# Editing a nanobody against an aphid SUMO protein

The target is small ubiquitin-related modifier 2-A-like isoform X1 from Myzus persicae.

Target sequence, possibly one domain of the protein: MDVRVAPEPGSPITLTVMGPGEYCTQFRMKNTCQFKKLMIAYSNVTRLILESLRFQFEGDIINETDTPYSKNLSDGDMIKVFQPMD

Starting nanobody, numbered sequentially rather than by an antibody scheme: DVQLVESGGGLVQPGGSLRLSCAASESISSLVFIAWYRQGPGEQRELVAVILSNGKTYYADSVKGRFTISRDNAKNMVYLLMSNLRPEDTAVYYCNRDVLAPWGQGTQVTVSS

Computed backbone of the complex, before any changes:
């Protein structure tokens, strides 16, 4: 039986971000901060067009207004970034 | 800052096996992931495998089913067990904690008869 202690709101979280170019990096943010910040930062670092990117956690699309807290992410969790088929 | 040093490379025949090691200068328990990359002659560096701090693993399609990444937090080591090696696996292999961080010297793997 596995019991997880949920982190407090506002806690720092570091996430693994894996992109379509097999670009793997980390991003640190407060767990109450909207993913929009991460999405913009990723777009800037990779020089990929933000609107061409989709962000996913465990099969679920992440919306820009979601937060690590609202999506129940933990330290080290991976966000996959992909470009939808054209 | 955590430094990572690759070792364990060598010359092997096709179909052979080799285990690469990634030694960390400090505790790896604070790293959210460690990844193996490889770069063949005249090629871009490509991702091979990732291990997350929670133990989940991810593999490039080209190595899935043949390579296994693992970690030993007590020894501050990450391993890449390579099986059924092919000539196209010939490359310098690097472990890394963030693609934006400085790269190590890597370890050469050569698969040739």
């Amino acid at each position: 039986m596995d019991v997880r202690v949920a982190p407090e709101p506002g806690s720092p979280i570091t996430l693994t971000v894996m992109g379509p170019g097999e670009y793997c990096t980390q991003f640190r943010m407060k767990n109450t901060c909207q993913f929009k910040k991460l999405m913009i930062a990723y777009s800037n670092v990779t020089r990929l067009i933000l609107e061409s990117l989709r962000f996913q956690f465990e099969g679920d699309i992440i919306n820009e207004t979601d937060t690590p807290y609202s999506k129940n992410l933990s330290d080290g969790d991976m966000i996959k970034v992909f470009q939808p088929m054209d | 800052d955590v430094q990572l040093v690759e070792s364990g490379g060598g010359l092997v025949q096709p179909g052979g096996s080799l285990r690469l090691s990634c030694a960390a200068s400090e505790s790896i328990s604070s790293l959210v992931f460690i990844a193996w990359y490889r770069q063949g002659p005249g090629e871009q560096r490509e991702l091979v495998a990732v291990i997350l701090s929670n133990g989940k693993t991810y593999y490039a399609d080209s190595v899935k089913g043949r390579f296994t990444i693992s970690r030993d937090n007590a020894k501050n080591m990450v391993y890449l067990l390579m099986s059924n090696l092919r000539p196209e696996d010939t490359a310098v292999y690097y472990c890394n904690r963030d693609v934006l961080a400085p790269w190590g010297q890597g370890t050469q793997v050569t698969v040739s008869s």

Nothing here is measured in a lab: every structure is computed, and every effect is judged by how a prediction model rates the interface.

## Round 1: F33L + Y58N

Two aromatic binder residues shrink together, F33 in CDR1 to leucine and Y58 in CDR2 to asparagine. The starting design has no reliable predicted binding pose, so neither has known contacts. The pair is predicted to be harmful. The variant's pose is also uncertain, and the loss cannot be assigned to either edit.

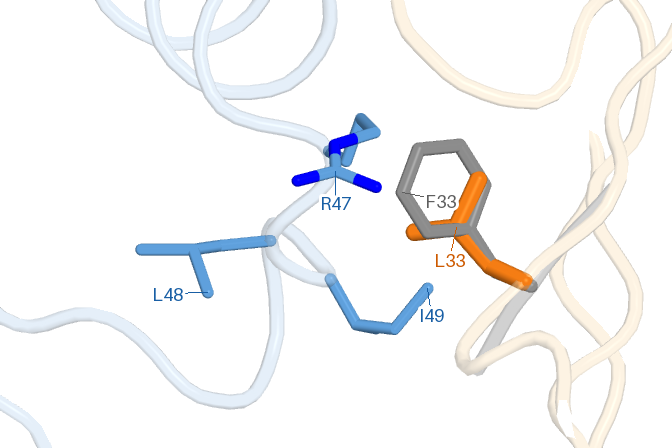
F33L near target R47, L48 and I49, with the old binder laid onto the new pose; in close-ups the old side chain is gray, the new one orange and target residues blue. In every panel, a dashed line is a polar contact in that particular model; the text goes by what most predictions agree on, which may be fewer bonds.

## Round 2: L100S

In CDR3 of the starting design, L100, whose partners are unknown, becomes a small, polar serine. The result is inferior by the score. No dependable pose emerges. Losing nonpolar surface may matter, but there are no contacts to support that reading.

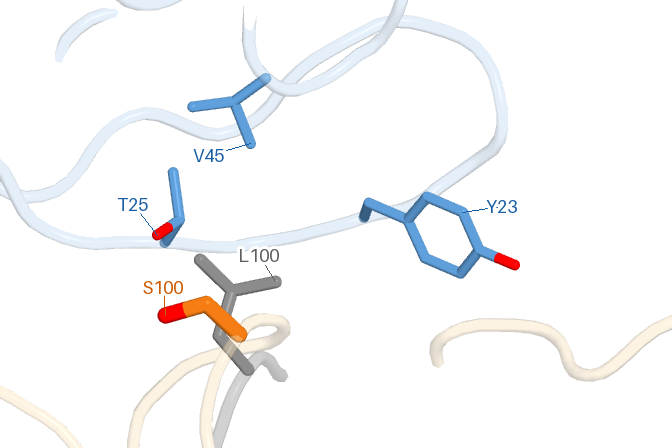
L100S beside target Y23, T25 and V45.

## Round 3: Y58M

Binder Y58, still without assignable contacts, trades its ring and hydroxyl for a flexible methionine. The edit is computed to be unfavorable. The binder's placement stays uncertain, leaving the result without a structural explanation.

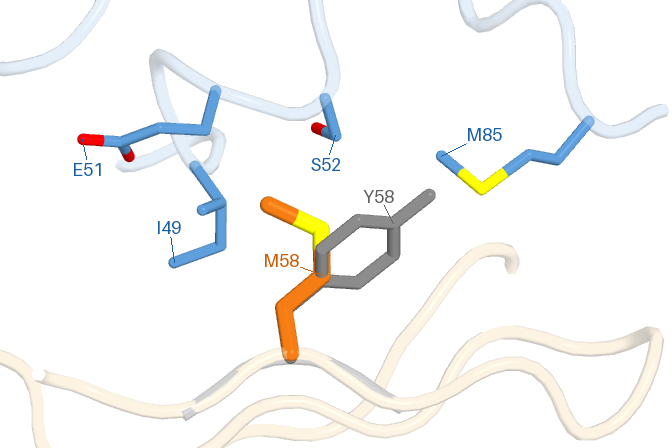
Y58M near target I49, E51, S52 and M85, with the old binder laid onto the new pose.

## Round 4: L100A

Alanine trims binder L100, which has no established partner, to a methyl group. This is predicted to be damaging, and the pose remains unresolved. Polar serine and nonpolar alanine both fall short of leucine, which hints that size counts here.

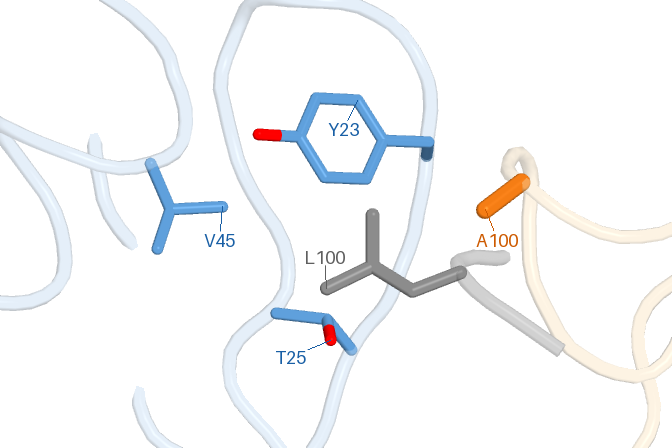
L100A with target Y23, T25 and V45.

## Round 5: L52V

In CDR2, L52 becomes the shorter, beta-branched valine. What the leucine touches in the starting design is unknown. The change is predicted to be deleterious. With neither version reliably placed, contacts cannot say why, and the starting design remains the current lead.

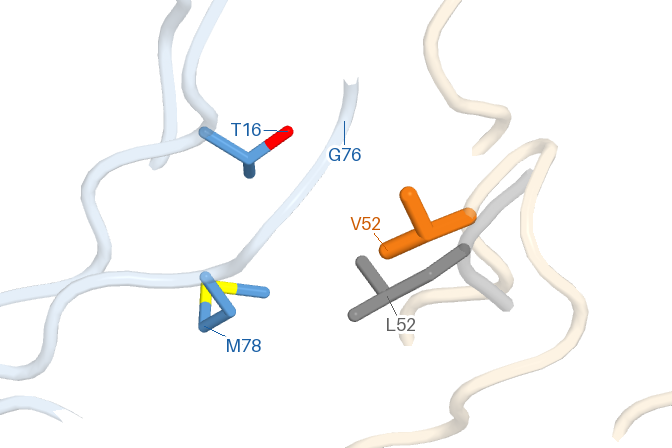
L52V with target T16, G76 and M78.

## Round 6: S30T + R97M

Binder S30 in CDR1 gains a methyl group, while R97 at the base of CDR3 becomes an uncharged methionine. Neither original residue has dependable contacts. Together the edits are predicted to be beneficial, and both are carried into a new current lead.

The binder now has a pose that can be read. T30 makes no consistent contact with the target, and M97 only grazes target Q26, so direct contacts do little to explain the gain. Removing a charge near the interface or altering a loop's shape might help, but neither edit is tested alone.

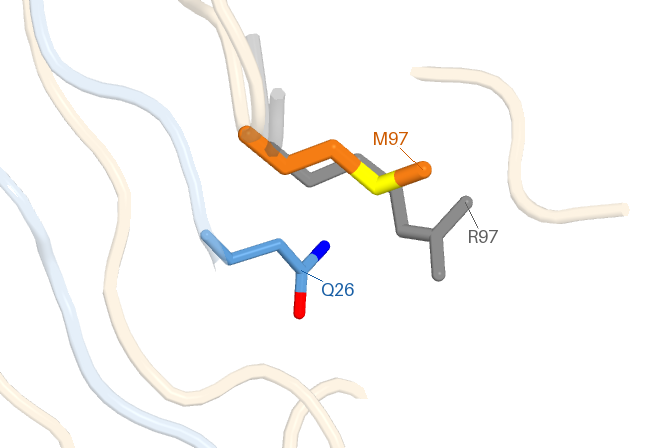
R97M next to target Q26.

## Round 7: Y58Q

In the current lead, binder Y58 rests against the target strand residues M18 and E22 and hydrogen-bonds to E22. Glutamine keeps a polar tip but has no ring. The edit is computed to be strongly unfavorable. The model can no longer place the binder with confidence, suggesting that the ability to hydrogen-bond does not make up for a broad packing surface.

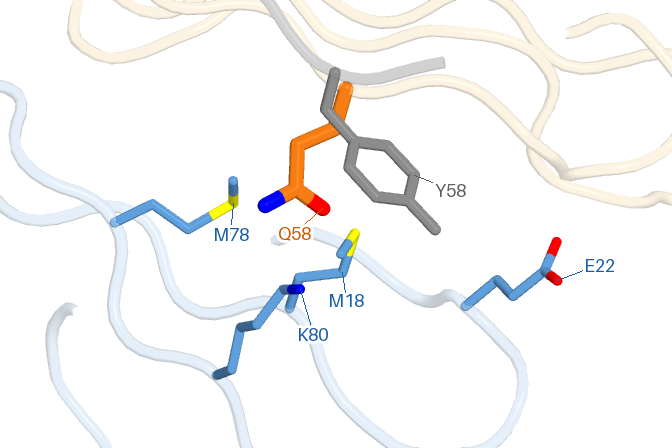
Y58Q among target M18, E22, M78 and K80.

## Round 8: Y58M

Methionine is tried at binder position 58 again, now in a design where the tyrosine packs against target M18 and E22 and hydrogen-bonds to the latter. The variant is far inferior by the score. Its pose is unreliable. A flexible nonpolar chain apparently substitutes no better than a polar one, perhaps because tyrosine supplies both a rigid face and a hydroxyl.

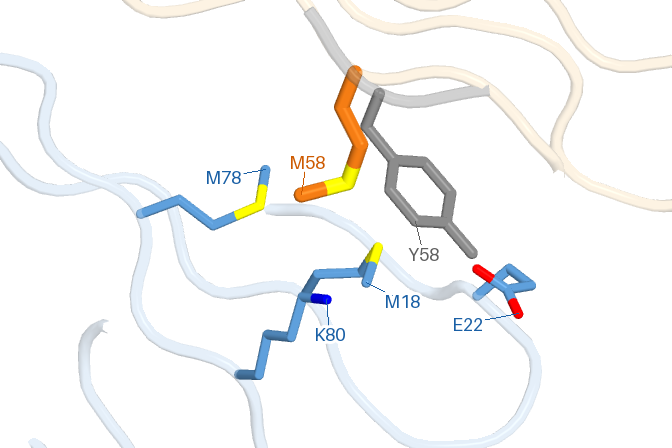
Y58M among target M18, E22, M78 and K80.

## Round 9: V32Q

Binder V32 in CDR1 sits against target T14 and Q26, both on strands, and G76 in a loop. It is replaced with the longer, polar glutamine. The prediction is that this is highly damaging. No trustworthy pose survives. Valine probably fits closely between these residues, where glutamine would need more room and partners for its amide.

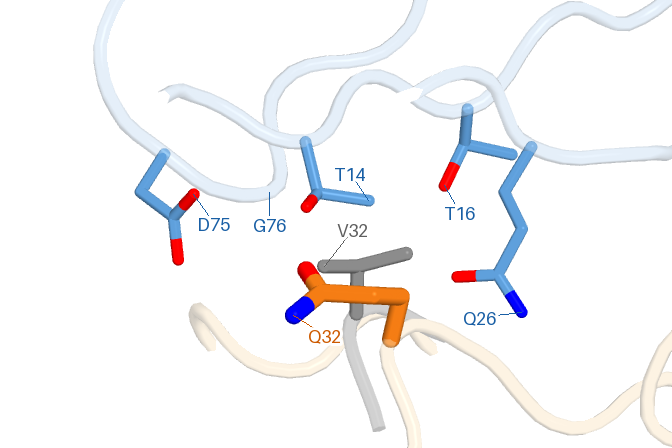
V32Q surrounded by target T14, T16, Q26, D75 and G76.

## Round 10: V32K + F33I

Two CDR1 neighbors change at once. V32, which contacts target T14, Q26 and G76, becomes lysine, and F33, which lies on target T16, C24 and T25, becomes isoleucine. The combination is predicted to be very harmful, and the binder loses its defined placement. Crowding by a charged chain and loss of an aromatic face are both plausible causes that this round cannot separate.

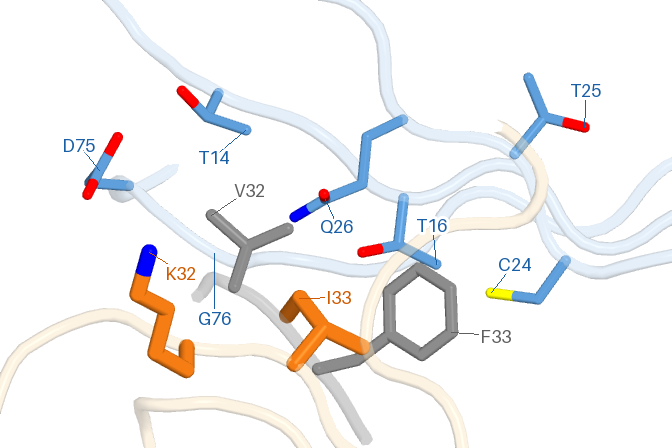
V32K + F33I with target T14, T16, C24, T25, Q26, D75 and G76.

## Round 11: Y58N

Asparagine, a short amide, replaces binder Y58 and its contacts with target M18 and E22, this time as a single edit. The effect is predicted to be severely deleterious. The pose becomes uncertain, as with glutamine and methionine. All of these replacements lack the ring, so its reach and flat surface are likely what the position needs.

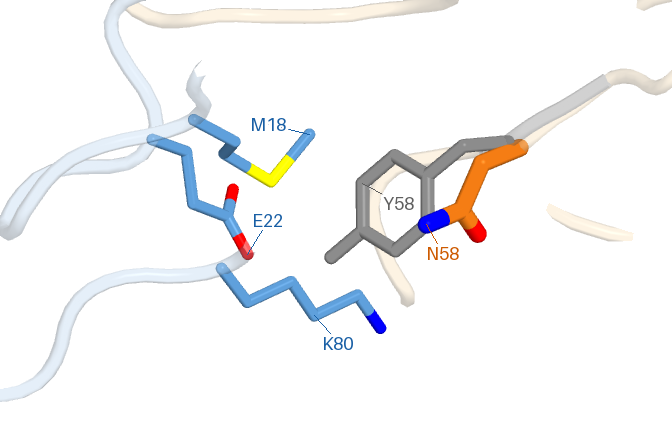
Y58N near target M18, E22 and K80, with the variant laid onto the earlier design's pose.

## Round 12: L100Y

In the current lead, CDR3 residue L100 packs against V45 on the target's helix. Tyrosine puts a larger, aromatic side chain there. This is computed to be favorable, and Y100 joins S30T + R97M in the current lead.

Y100 keeps the contact with target V45 and adds one with T25 on a strand. The ring seems to span helix and strand, covering nonpolar surface that leucine does not reach. That reading also fits the earlier losses with the smaller serine and alanine.

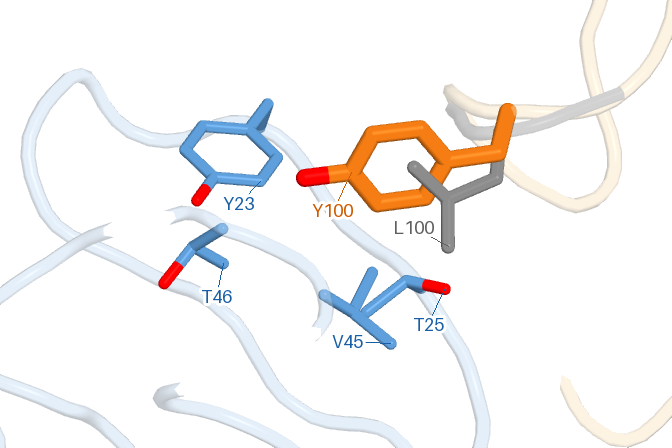
L100Y beside target Y23, T25, V45 and T46.

## Round 13: L52F

Binder L52 in CDR2 nestles against the target strand residues T16 and M78. Phenylalanine keeps the position nonpolar while enlarging it. By the score, the variant is markedly inferior. It has no reliable pose, possibly because the rigid ring is too bulky for the space. Since valine also loses ground, though in the starting design, leucine's particular size and shape appear to matter.

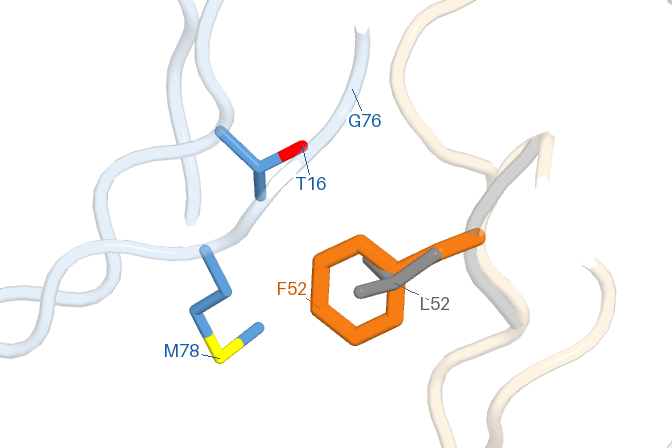
L52F near target T16, G76 and M78, with the variant laid onto the earlier design's pose.

## Round 14: Y100R

Binder Y100, which bridges target T25 and V45, gives way to arginine, also large but flexible and positively charged. The edit is predicted to be heavily damaging. The model no longer settles on a pose. Bulk alone is evidently not enough: the methyl groups of threonine and valine probably suit an uncharged ring and offer nothing to offset a charge.

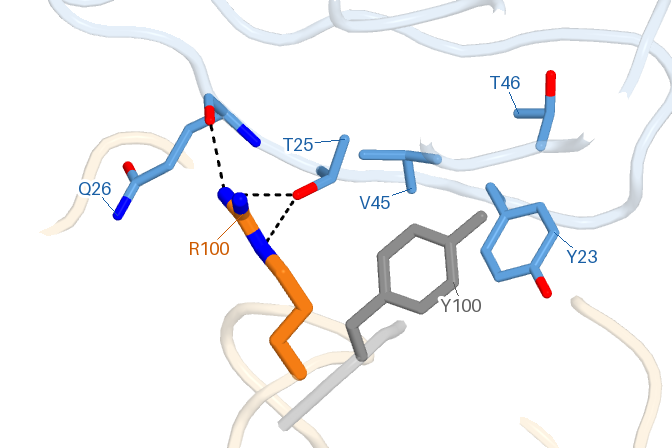
Y100R with target Y23, T25, Q26, V45 and T46.

## Round 15: S53K

In CDR2, binder S53 makes only glancing contact with the target loop residues D75 and G76. Lysine adds length and a positive charge. The change is predicted to be advantageous and is carried forward in the current lead.

K53 forms a salt bridge with target D75, while the neighboring binder residue N54 loses its hydrogen bond to target D77. The new charge pair presumably outweighs that loss. Unlike the patch around position 100, this acidic loop gives a positive side chain a partner.

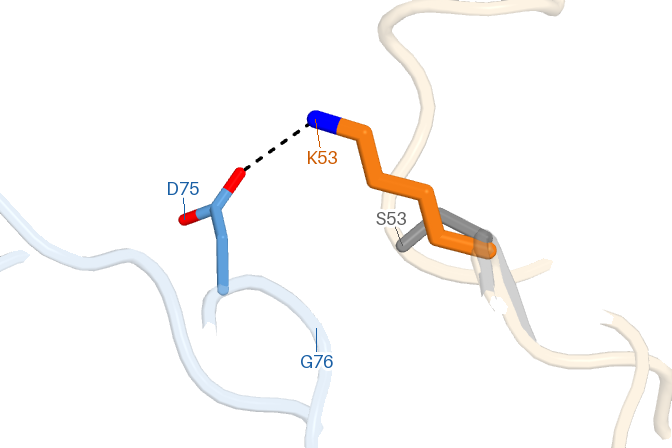
S53K next to target D75 and G76.

## Round 16: F33I

Binder F33 covers target T16, C24 and T25. Isoleucine replaces it, now with V32 left in place. The edit is computed to be very unfavorable, and no confident placement remains. A branched aliphatic chain probably cannot cover the strand surface as the flat ring does. F33I alone could therefore account for the loss in round 10, which leaves the effect of V32K unknown.

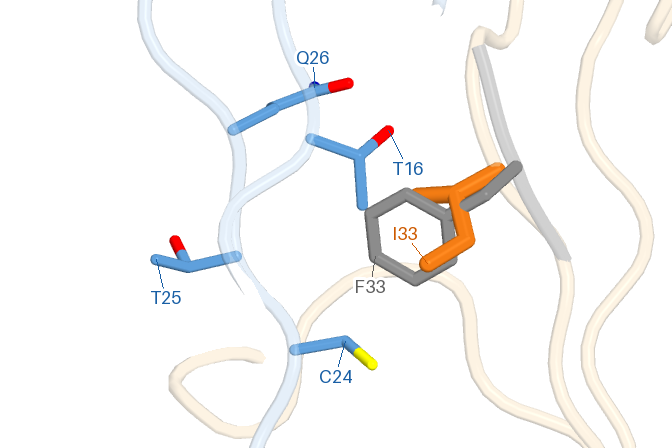
F33I against target T16, C24, T25 and Q26.

## Round 17: V32R

Arginine takes the place of binder V32, the compact residue touching target T14, Q26 and G76. It is predicted to be strongly deleterious. The pose dissolves, as it does with glutamine. Target D75 is close by, but a nearby acid does not seem to compensate for putting a long polar chain into a tight spot.

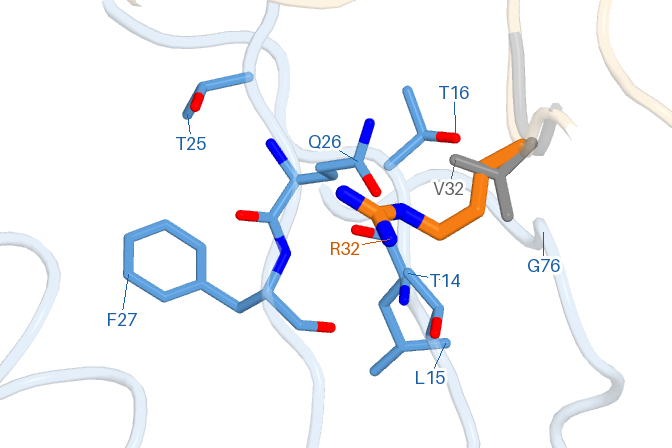
V32R near target T14, L15, T16, T25, Q26, F27 and G76, with the variant laid onto the earlier design's pose.

## Round 18: L52E

Binder L52, packed against target T16 and M78, becomes a negatively charged glutamate. The swap is predicted to be extremely harmful. The binder can no longer be placed reliably. A carboxylate is a poor match for methionine and may also be repelled by the target's acidic loop. Taken with valine and phenylalanine, this suggests a need for both leucine's shape and its nonpolar character.

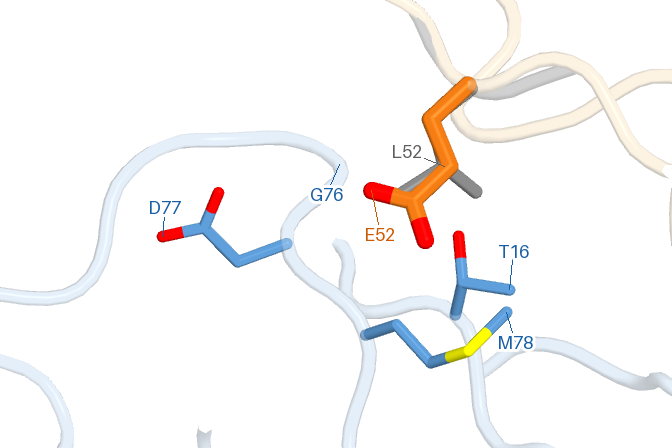
L52E near target T16, G76, D77 and M78, with the variant laid onto the earlier design's pose.

## The best design

The best design carries S30T + S53K + R97M + L100Y. It is far superior to the start by the score, and its predicted interface is confident.

Final sequence: DVQLVESGGGLVQPGGSLRLSCAASESISTLVFIAWYRQGPGEQRELVAVILKNGKTYYADSVKGRFTISRDNAKNMVYLLMSNLRPEDTAVYYCNMDVYAPWGQGTQVTVSS

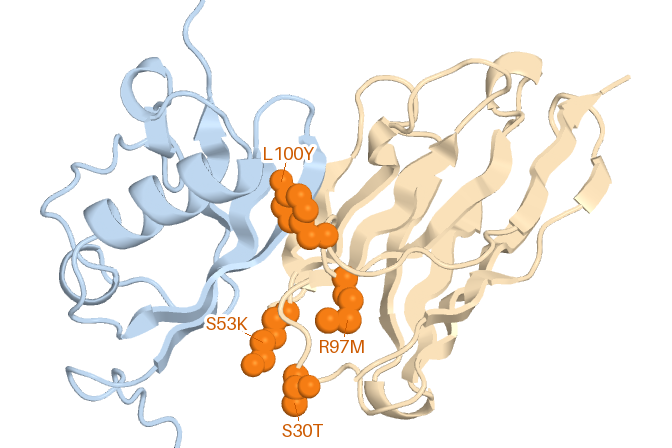
The whole final complex, with the target pale blue, the binder pale orange and the side chains that differ from the start as orange spheres.

## What this target wants from a binder

The predictions favor a binder that covers the target's strands and reaches both the helix and the acidic loop. CDR3 runs along the strand holding target Y23 to Q26. Binder V99 packs on Y23 and C24 and shares a backbone hydrogen bond with C24, D98 packs on and hydrogen-bonds to T25, and M97 has a backbone hydrogen bond with Q26. The framework contributes too: binder Y37 and R45 hydrogen-bond to target C24 and Y23 respectively, and binder L47 rests on target E22. Of these binder positions only 97 is edited, together with 30, so their individual needs remain untested.

Among the side chains tried, the predictions favor a compact valine at binder position 32, against target T14, Q26 and G76, and leucine at 52, against T16 and M78. They favor aromatic rings at three binder positions: F33 over target T16, C24 and T25, Y100 between T25 and V45, and Y58. In the final model Y58 packs on target M78 and K80 rather than M18 and E22, so its ring is better supported than any particular partner. Lysine is favored at binder position 53, where it pairs with target D75.

The predictions argue against removing the rings at binder positions 33 and 58, placing long polar chains at 32, resizing or charging 52, and putting a small or positively charged residue at 100.